Nanobody substitutions against a nucleoid-associated protein from 16SrX

The starting design is a nanobody whose CDR3 lies along an exposed strand of the target, a nucleoid-associated protein from 16SrX, and reaches toward lysines on the neighboring helices. CDR1 and CDR2 touch the same sheet. All structures here are predicted, and the binding verdicts are computed from them rather than measured.

Target sequence: MSTDTNFIKKILKFQMEIDNVRSKLEKKEFHSEIGDIIIVLQGTRKVIDVQIVSPMILKDKDLLQENILLAFNDALEKIDIDFKKMINKITGGF

Starting design: QVQLVESGGGLVQAGDSLRLSCAASGRTRGVAAMAWFRQAPGKEREFVAAITGTGGSIYYADSVRGRFTISKDNAKNTVNLRMNSLKSEDTAIYYCAAGSSAYYDSDQEEDDFDYWGQGTQVTVSS

Folding the sequences together gives this model.
Amino acid sequence: MSTDTNFIKKILKFQMEIDNVRSKLEKKEFHSEIGDIIIVLQGTRKVIDVQIVSPMILKDKDLLQENILLAFNDALEKIDIDFKKMINKITGGF
Amino acid sequence: QVQLVESGGGLVQAGDSLRLSCAASGRTRGVAAMAWFRQAPGKEREFVAAITGTGGSIYYADSVRGRFTISKDNAKNTVNLRMNSLKSEDTAIYYCAAGSSAYYDSDQEEDDFDYWGQGTQVTVSS
């Protein structure tokens, strides 16, 4: 068995494990609540739901926009953190 | 910040039923899933049941499917676990957990849960 053959096998196994992590993320949803805004994303970053839980925020367009921005980015960050966590499990945390 | 308080544990005989409750308070609107885990003596904590997702999807571990029922009371912000046909292997500390992410249709992983109750002991004697 050549060294190049073993190296190629390691690369293919790693790619399969990354693909598995992406498949697991597709089966997850992530929720963020900032102020009166709830954002729900799939692990693919597809937006599933946007909720405004209090009508009072509608009176302040600047605050509404800011909370939507923050909630969206918070949910995206949770996805990134979870992806890294799953990758670390595959690499053994080294 | 979510606070979880379990209740309803106790000592029962095999074949009995028992109902656990978990009261959630704080910022509960951002919770994607609420779940029950359990830890038997000398074992790692394991998934039991969850209510997850926007649609309230329910999933059970194979060891409890058909015997345990999870339900949610949105008005009281509580999650209940009704345990029927209890066996000695169900003896464990049962934990309520909540997280901001969840799998739709599979066992939940302990690492996905940020908030935990203190647990309630269930002991099933033969």

Numbering runs sequentially along each chain, not by an antibody scheme. All substitutions are in the binder and are made on the current lead, initially the starting design.

Trial 1. A32T and S100D change two neighbors of target H31: A32 rests against it, while S100 pairs with its backbone and touches target K78. With both in place, the binder is predicted to underperform the current lead badly. No reliable pose emerges, so neither substitution can be singled out.

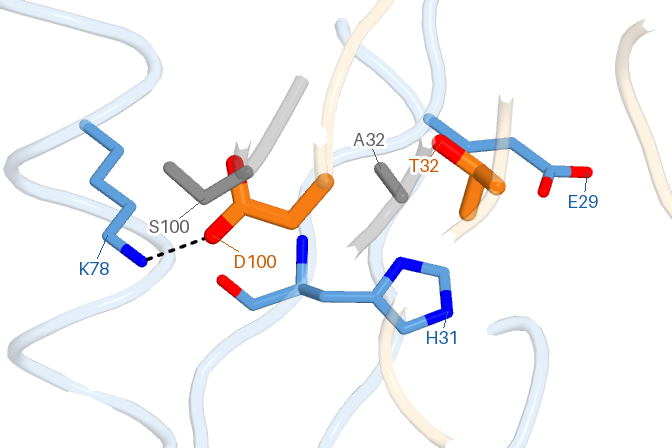
S100D and A32T near target E29, H31 and K78, with old side chains gray, new ones orange and target residues blue. Here and below, any dashes link polar atoms that lie close in one sampled model; a bond that most other predictions lack is treated as absent in the text.

Trial 2. E109L and D111S remove two CDR3 acids, which form salt bridges with target K24 and K89, respectively. The computed binding verdict is unfavorable. The placement becomes uncertain, plausibly because less negative charge faces these lysines.

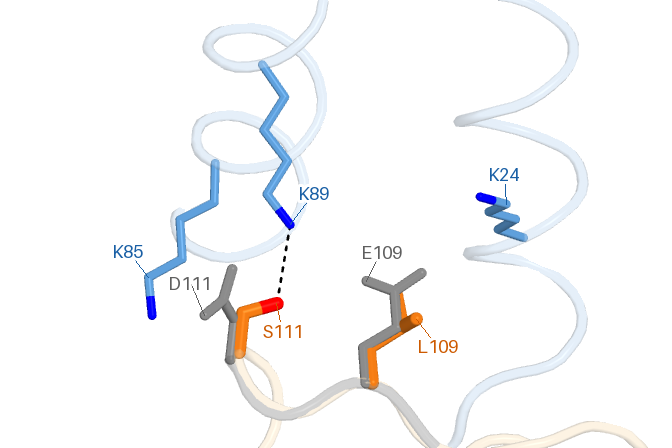
D111S and E109L with target K24, K85 and K89.

Trial 3. T54F replaces a CDR2 hydrogen bond partner of target E29, and S101Y enlarges a CDR3 residue touching target F30. Given these, the binder is expected to bind better. F54 lies against target H31, V40 and Q51, while Y101 meets target K28 and F30 and hydrogen bonds to D82. The rings probably cover enough extra surface to outweigh the lost bonds to target E29. Both carry forward in the new lead.

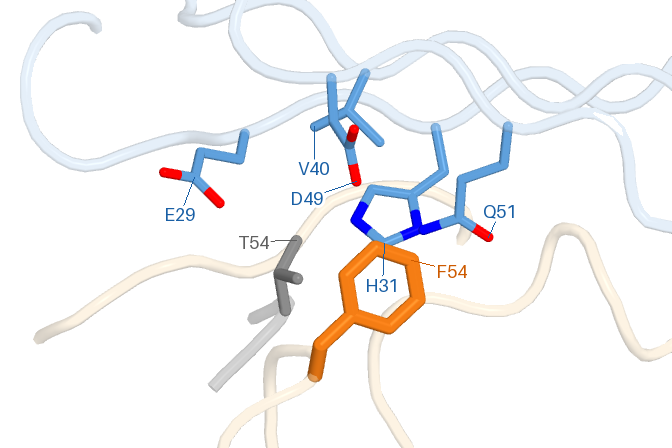
T54F with target E29, H31, V40, D49 and Q51.

Trial 4. V31I, A102N and E109S alter a residue grazing target H31, a backbone partner of target E29, and an acid now paired with target K89. The modeled complex suggests that they loosen binding greatly. No dependable pose shows why, though asparagine could crowd the backbone pairing and serine gives up a charge.

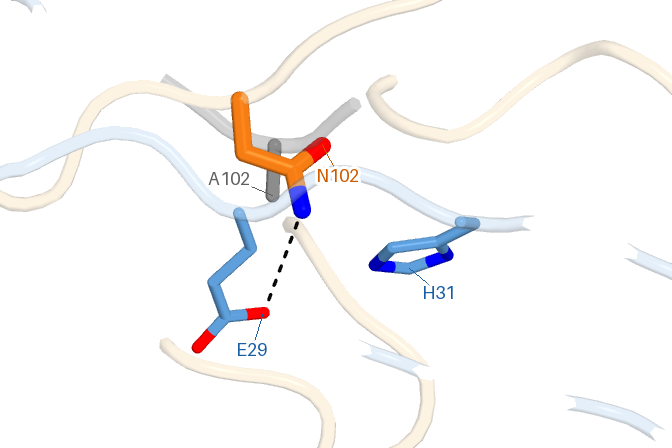
A102N with target E29 and H31.

Trial 5. Y101D, Y104R and D105E all fall in CDR3. Y101 spans target K28, F30 and D82, Y104 holds target K27 and E29, and D105 has a salt bridge to that same lysine. The predicted complex seems much more loosely bound. Its arrangement is unresolved, but losing two rings and putting an acid near target D82 could both hurt.

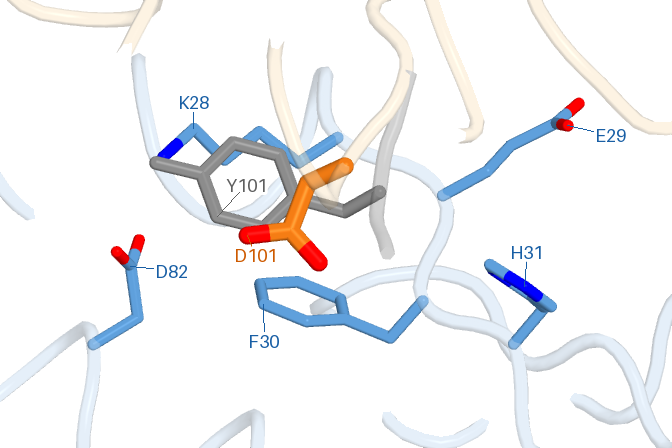
Y101D with target K28, F30 and D82.

Trial 6. A32V and S100I add branched side chains at two contacts with target H31, and D112W removes a salt bridge to target K28. In the model, this binder appears to fall far short of the current lead. It finds no convincing position, perhaps because space beside the strand is limited.

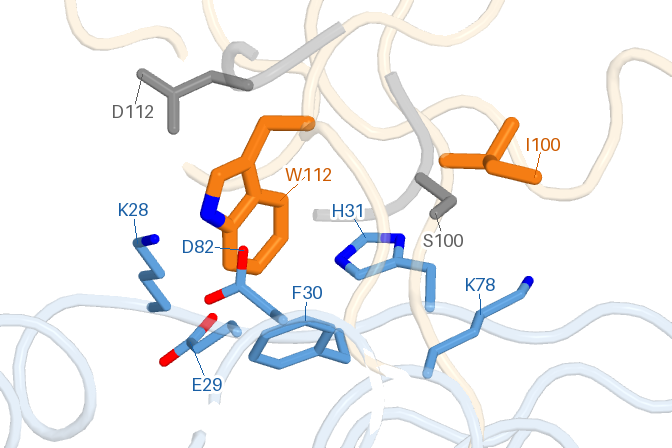
D112W and S100I, laid onto the earlier design's pose, with target K28, H31, K78 and D82.

Trial 7. V31R lengthens a residue that only brushes target H31, and S100N changes that histidine's backbone partner. The predicted binding verdict is strongly unfavorable. Without a trustworthy pose, the cause remains open.

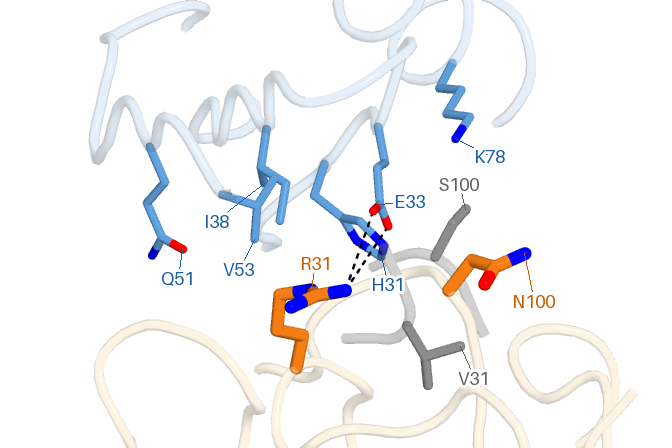
S100N and V31R with target H31, E33 and K78.

Trial 8. T28Y and A32Y put tyrosines into CDR1, where T28 has no consistent target contact and A32 sits against target H31. Given this pair, the binder is expected to bind far worse. No clear docking results. Threonine, valine and tyrosine at binder position 32 have all accompanied steep declines, suggesting little room there, although none is tested alone.

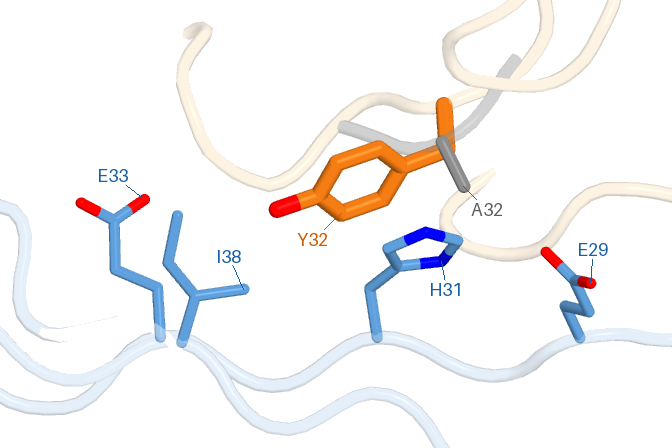
A32Y with target E29, H31, E33 and I38.

Trial 9. S100L and Y104N affect both ends of the paired CDR3 stretch: S100 bonds to the backbone of target H31, and Y104 bonds to target K27 and E29. Modeling suggests that they weaken binding sharply. The pose is indeterminate, but asparagine probably cannot reproduce the tyrosine's reach over target E29.

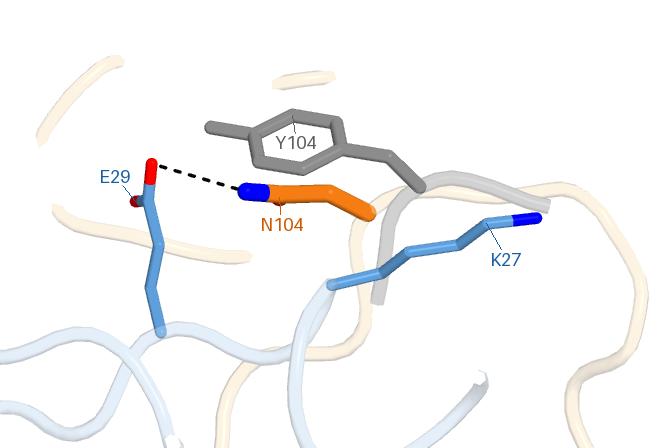
Y104N with target K27 and E29.

Trial 10. G30S changes a CDR1 residue whose backbone bonds to target E33, and S100D changes the backbone partner of target H31. With these, the predicted complex seems more tightly bound. S30 rests on target E33, which also gains bonds from binder R27 and R29. D100 keeps the backbone pairing and touches target K78, where a negative charge plausibly helps. Since S100D also appears in trial 1, suspicion there shifts toward A32T, though the background differs. G30S and S100D both join the current lead.

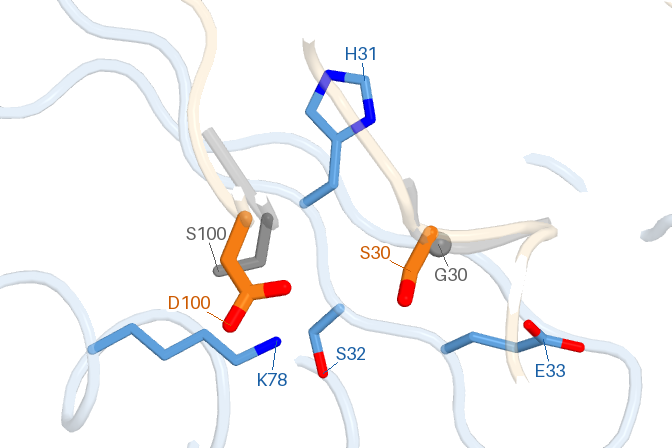
S100D and G30S with target H31, S32, E33 and K78.

Trial 11. Y103L, Y104M and D111R replace a ring lying on target K24, K27 and K28, a ring bonded to target E29, and an acid paired with target K89. The computed result is a binder that trails the current lead by a wide margin. L103 reaches only target K27, M104 loses the hydrogen bond to target E29, and R111 sits near the like-charged target K24. Several CDR1 contacts vanish too. Reduced coverage and charge repulsion probably both contribute.

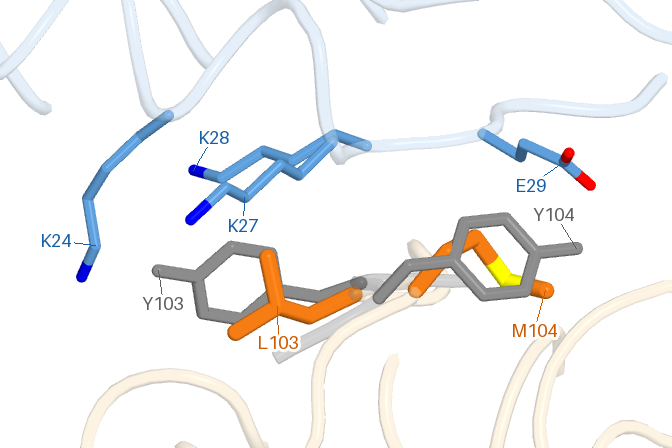
Y103L and Y104M with target K24, K27, K28 and E29.

Trial 12. D100E lengthens the acid beside target H31 and K78, and Y103W enlarges the ring on target K24, K27 and K28. The modeled binding verdict is heavily unfavorable. No credible pose is found. Charge and aromatic character are preserved, so size or shape may be the issue.

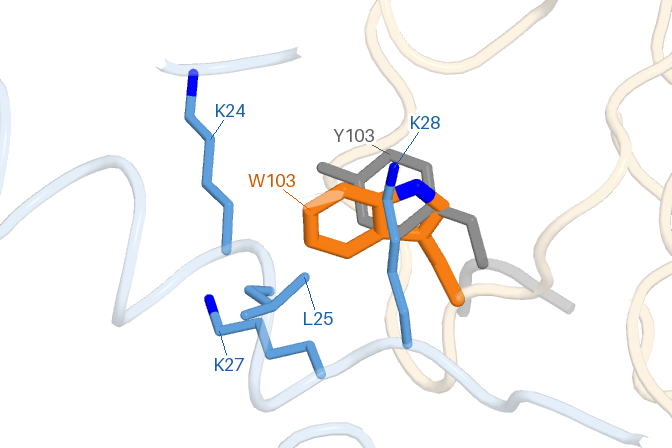
Y103W with target K24, L25, K27 and K28.

Trial 13. R29S, Y101S and Y103S shorten three large side chains. R29 has salt bridges to target E33 and D36, while the tyrosines together cover target K24, K27, K28, F30 and D82. Given these serines, the binder is predicted to bind much worse. It has no well-defined placement, presumably because so much contact surface is removed.

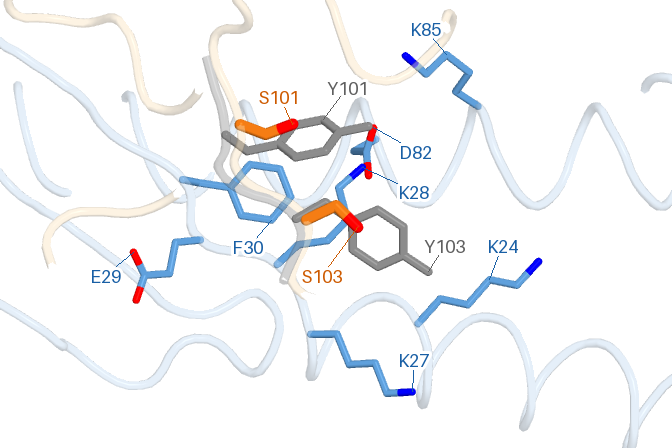
Y101S and Y103S with target K24, K27, K28, F30 and D82.

Trial 14. R29Y replaces the arginine that touches target V53 and pairs with E33 and D36, while T52V and Q108Y alter residues with no lasting target contact. The modeled complex suggests that the set tightens binding. Y29 lies across target E33, I38 and V53, and binder D107 gains a salt bridge to target K24. A ring may suit this partly hydrophobic patch, but V52 and Y108, though still out of steady contact, could help indirectly. All three pass into the current lead.

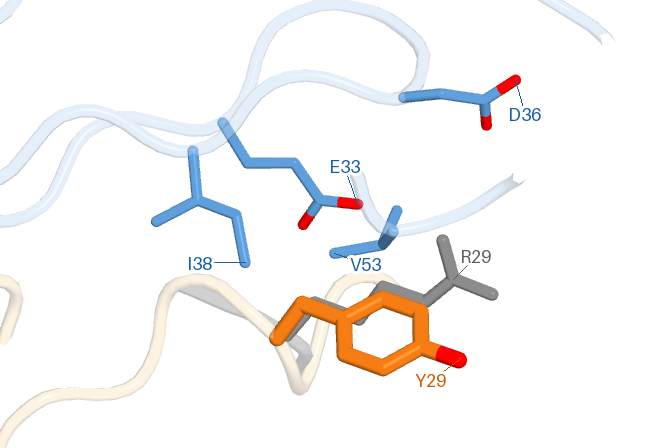
R29Y with target E33, D36, I38 and V53.

Trial 15. F54Y adds a hydroxyl to the ring on target H31, V40 and Q51, while D105E and D111S change the salt bridge partners of target K27 and K89. The predicted complex seems far more loosely bound. Y54 loses target V40, and E105 keeps its bridge. S111 offers target K89 only a hydrogen bond and lets go of K85. The lost hydrophobic contact and charge are the likelier causes.

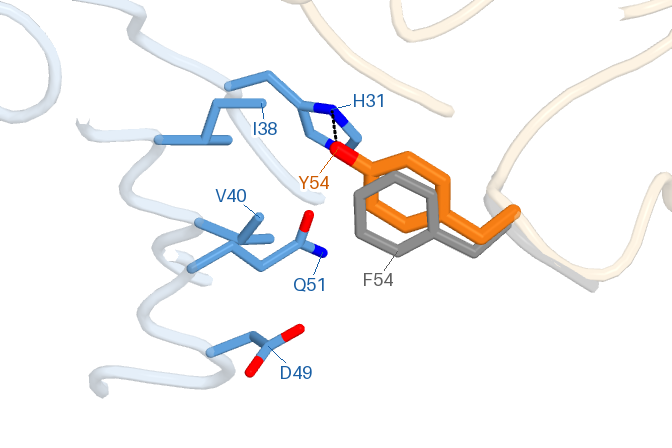
F54Y with target H31, I38, V40, D49 and Q51.

Trial 16. F54Y and Y103W modify the ring over target H31, V40 and Q51 and the ring over target K24, K27 and K28. With both in place, the binder appears in prediction to underperform the current lead severely. No firm pose emerges. Each substitution has now featured in two large declines, hinting that these sites resist larger rings, though neither is isolated.

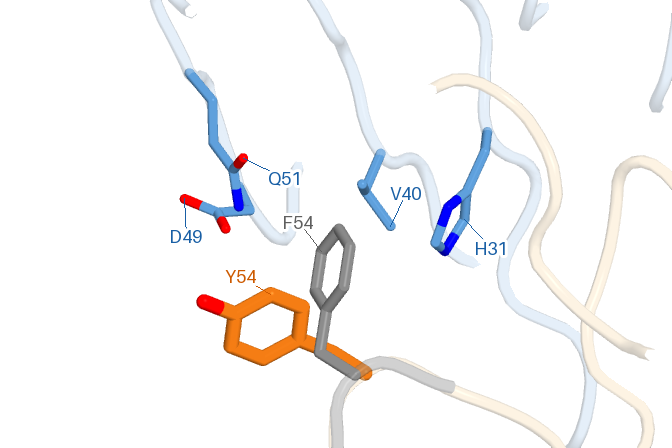
F54Y, laid onto the earlier design's pose, with target H31, V40, D49 and Q51.

The best design comes from trial 14 and carries R29Y, G30S, T52V, T54F, S100D, S101Y and Q108Y. It is predicted to bind far better than the starting design, with moderate confidence in the modeled interface.

Final design: QVQLVESGGGLVQAGDSLRLSCAASGRTYSVAAMAWFRQAPGKEREFVAAIVGFGGSIYYADSVRGRFTISKDNAKNTVNLRMNSLKSEDTAIYYCAAGDYAYYDSDYEEDDFDYWGQGTQVTVSS

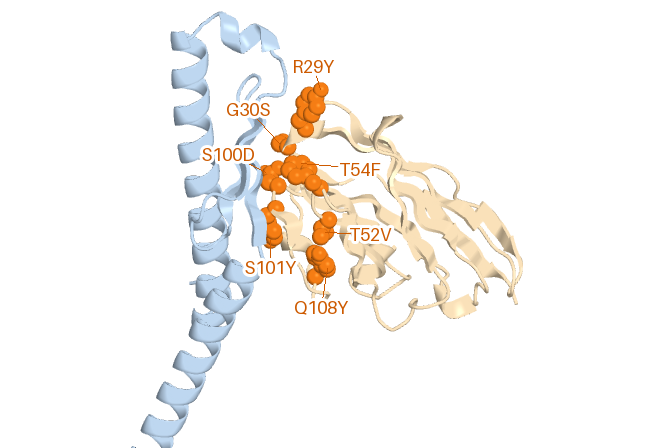
The whole final complex, with the target pale blue, the binder pale orange and side chains that differ from the start as orange spheres.

The predictions favor a CDR3 in which binder D100, A102 and Y104 pair with the backbone of target H31, E29 and K27. Aromatic residues surround this core: binder Y101 on target F30 and D82, Y103 on the target's K24, K27 and K28, Y104 on target E29, F54 on target V40, and Y29 on target I38 and V53. Small residues suit binder positions 30 and 32, beside target E33 and H31. Acids meet the target's lysines, with binder D100 at K78, D105 at K27, D107 at K24, and E109 and D111 at K89.

The predictions disfavor enlarging binder A32 or A102, placing anything larger than aspartate at 100, replacing the CDR3 tyrosines, adding a hydroxyl to F54, and removing or reversing the CDR3 negative charges. Because every trial combines substitutions, these preferences for individual positions remain inferences.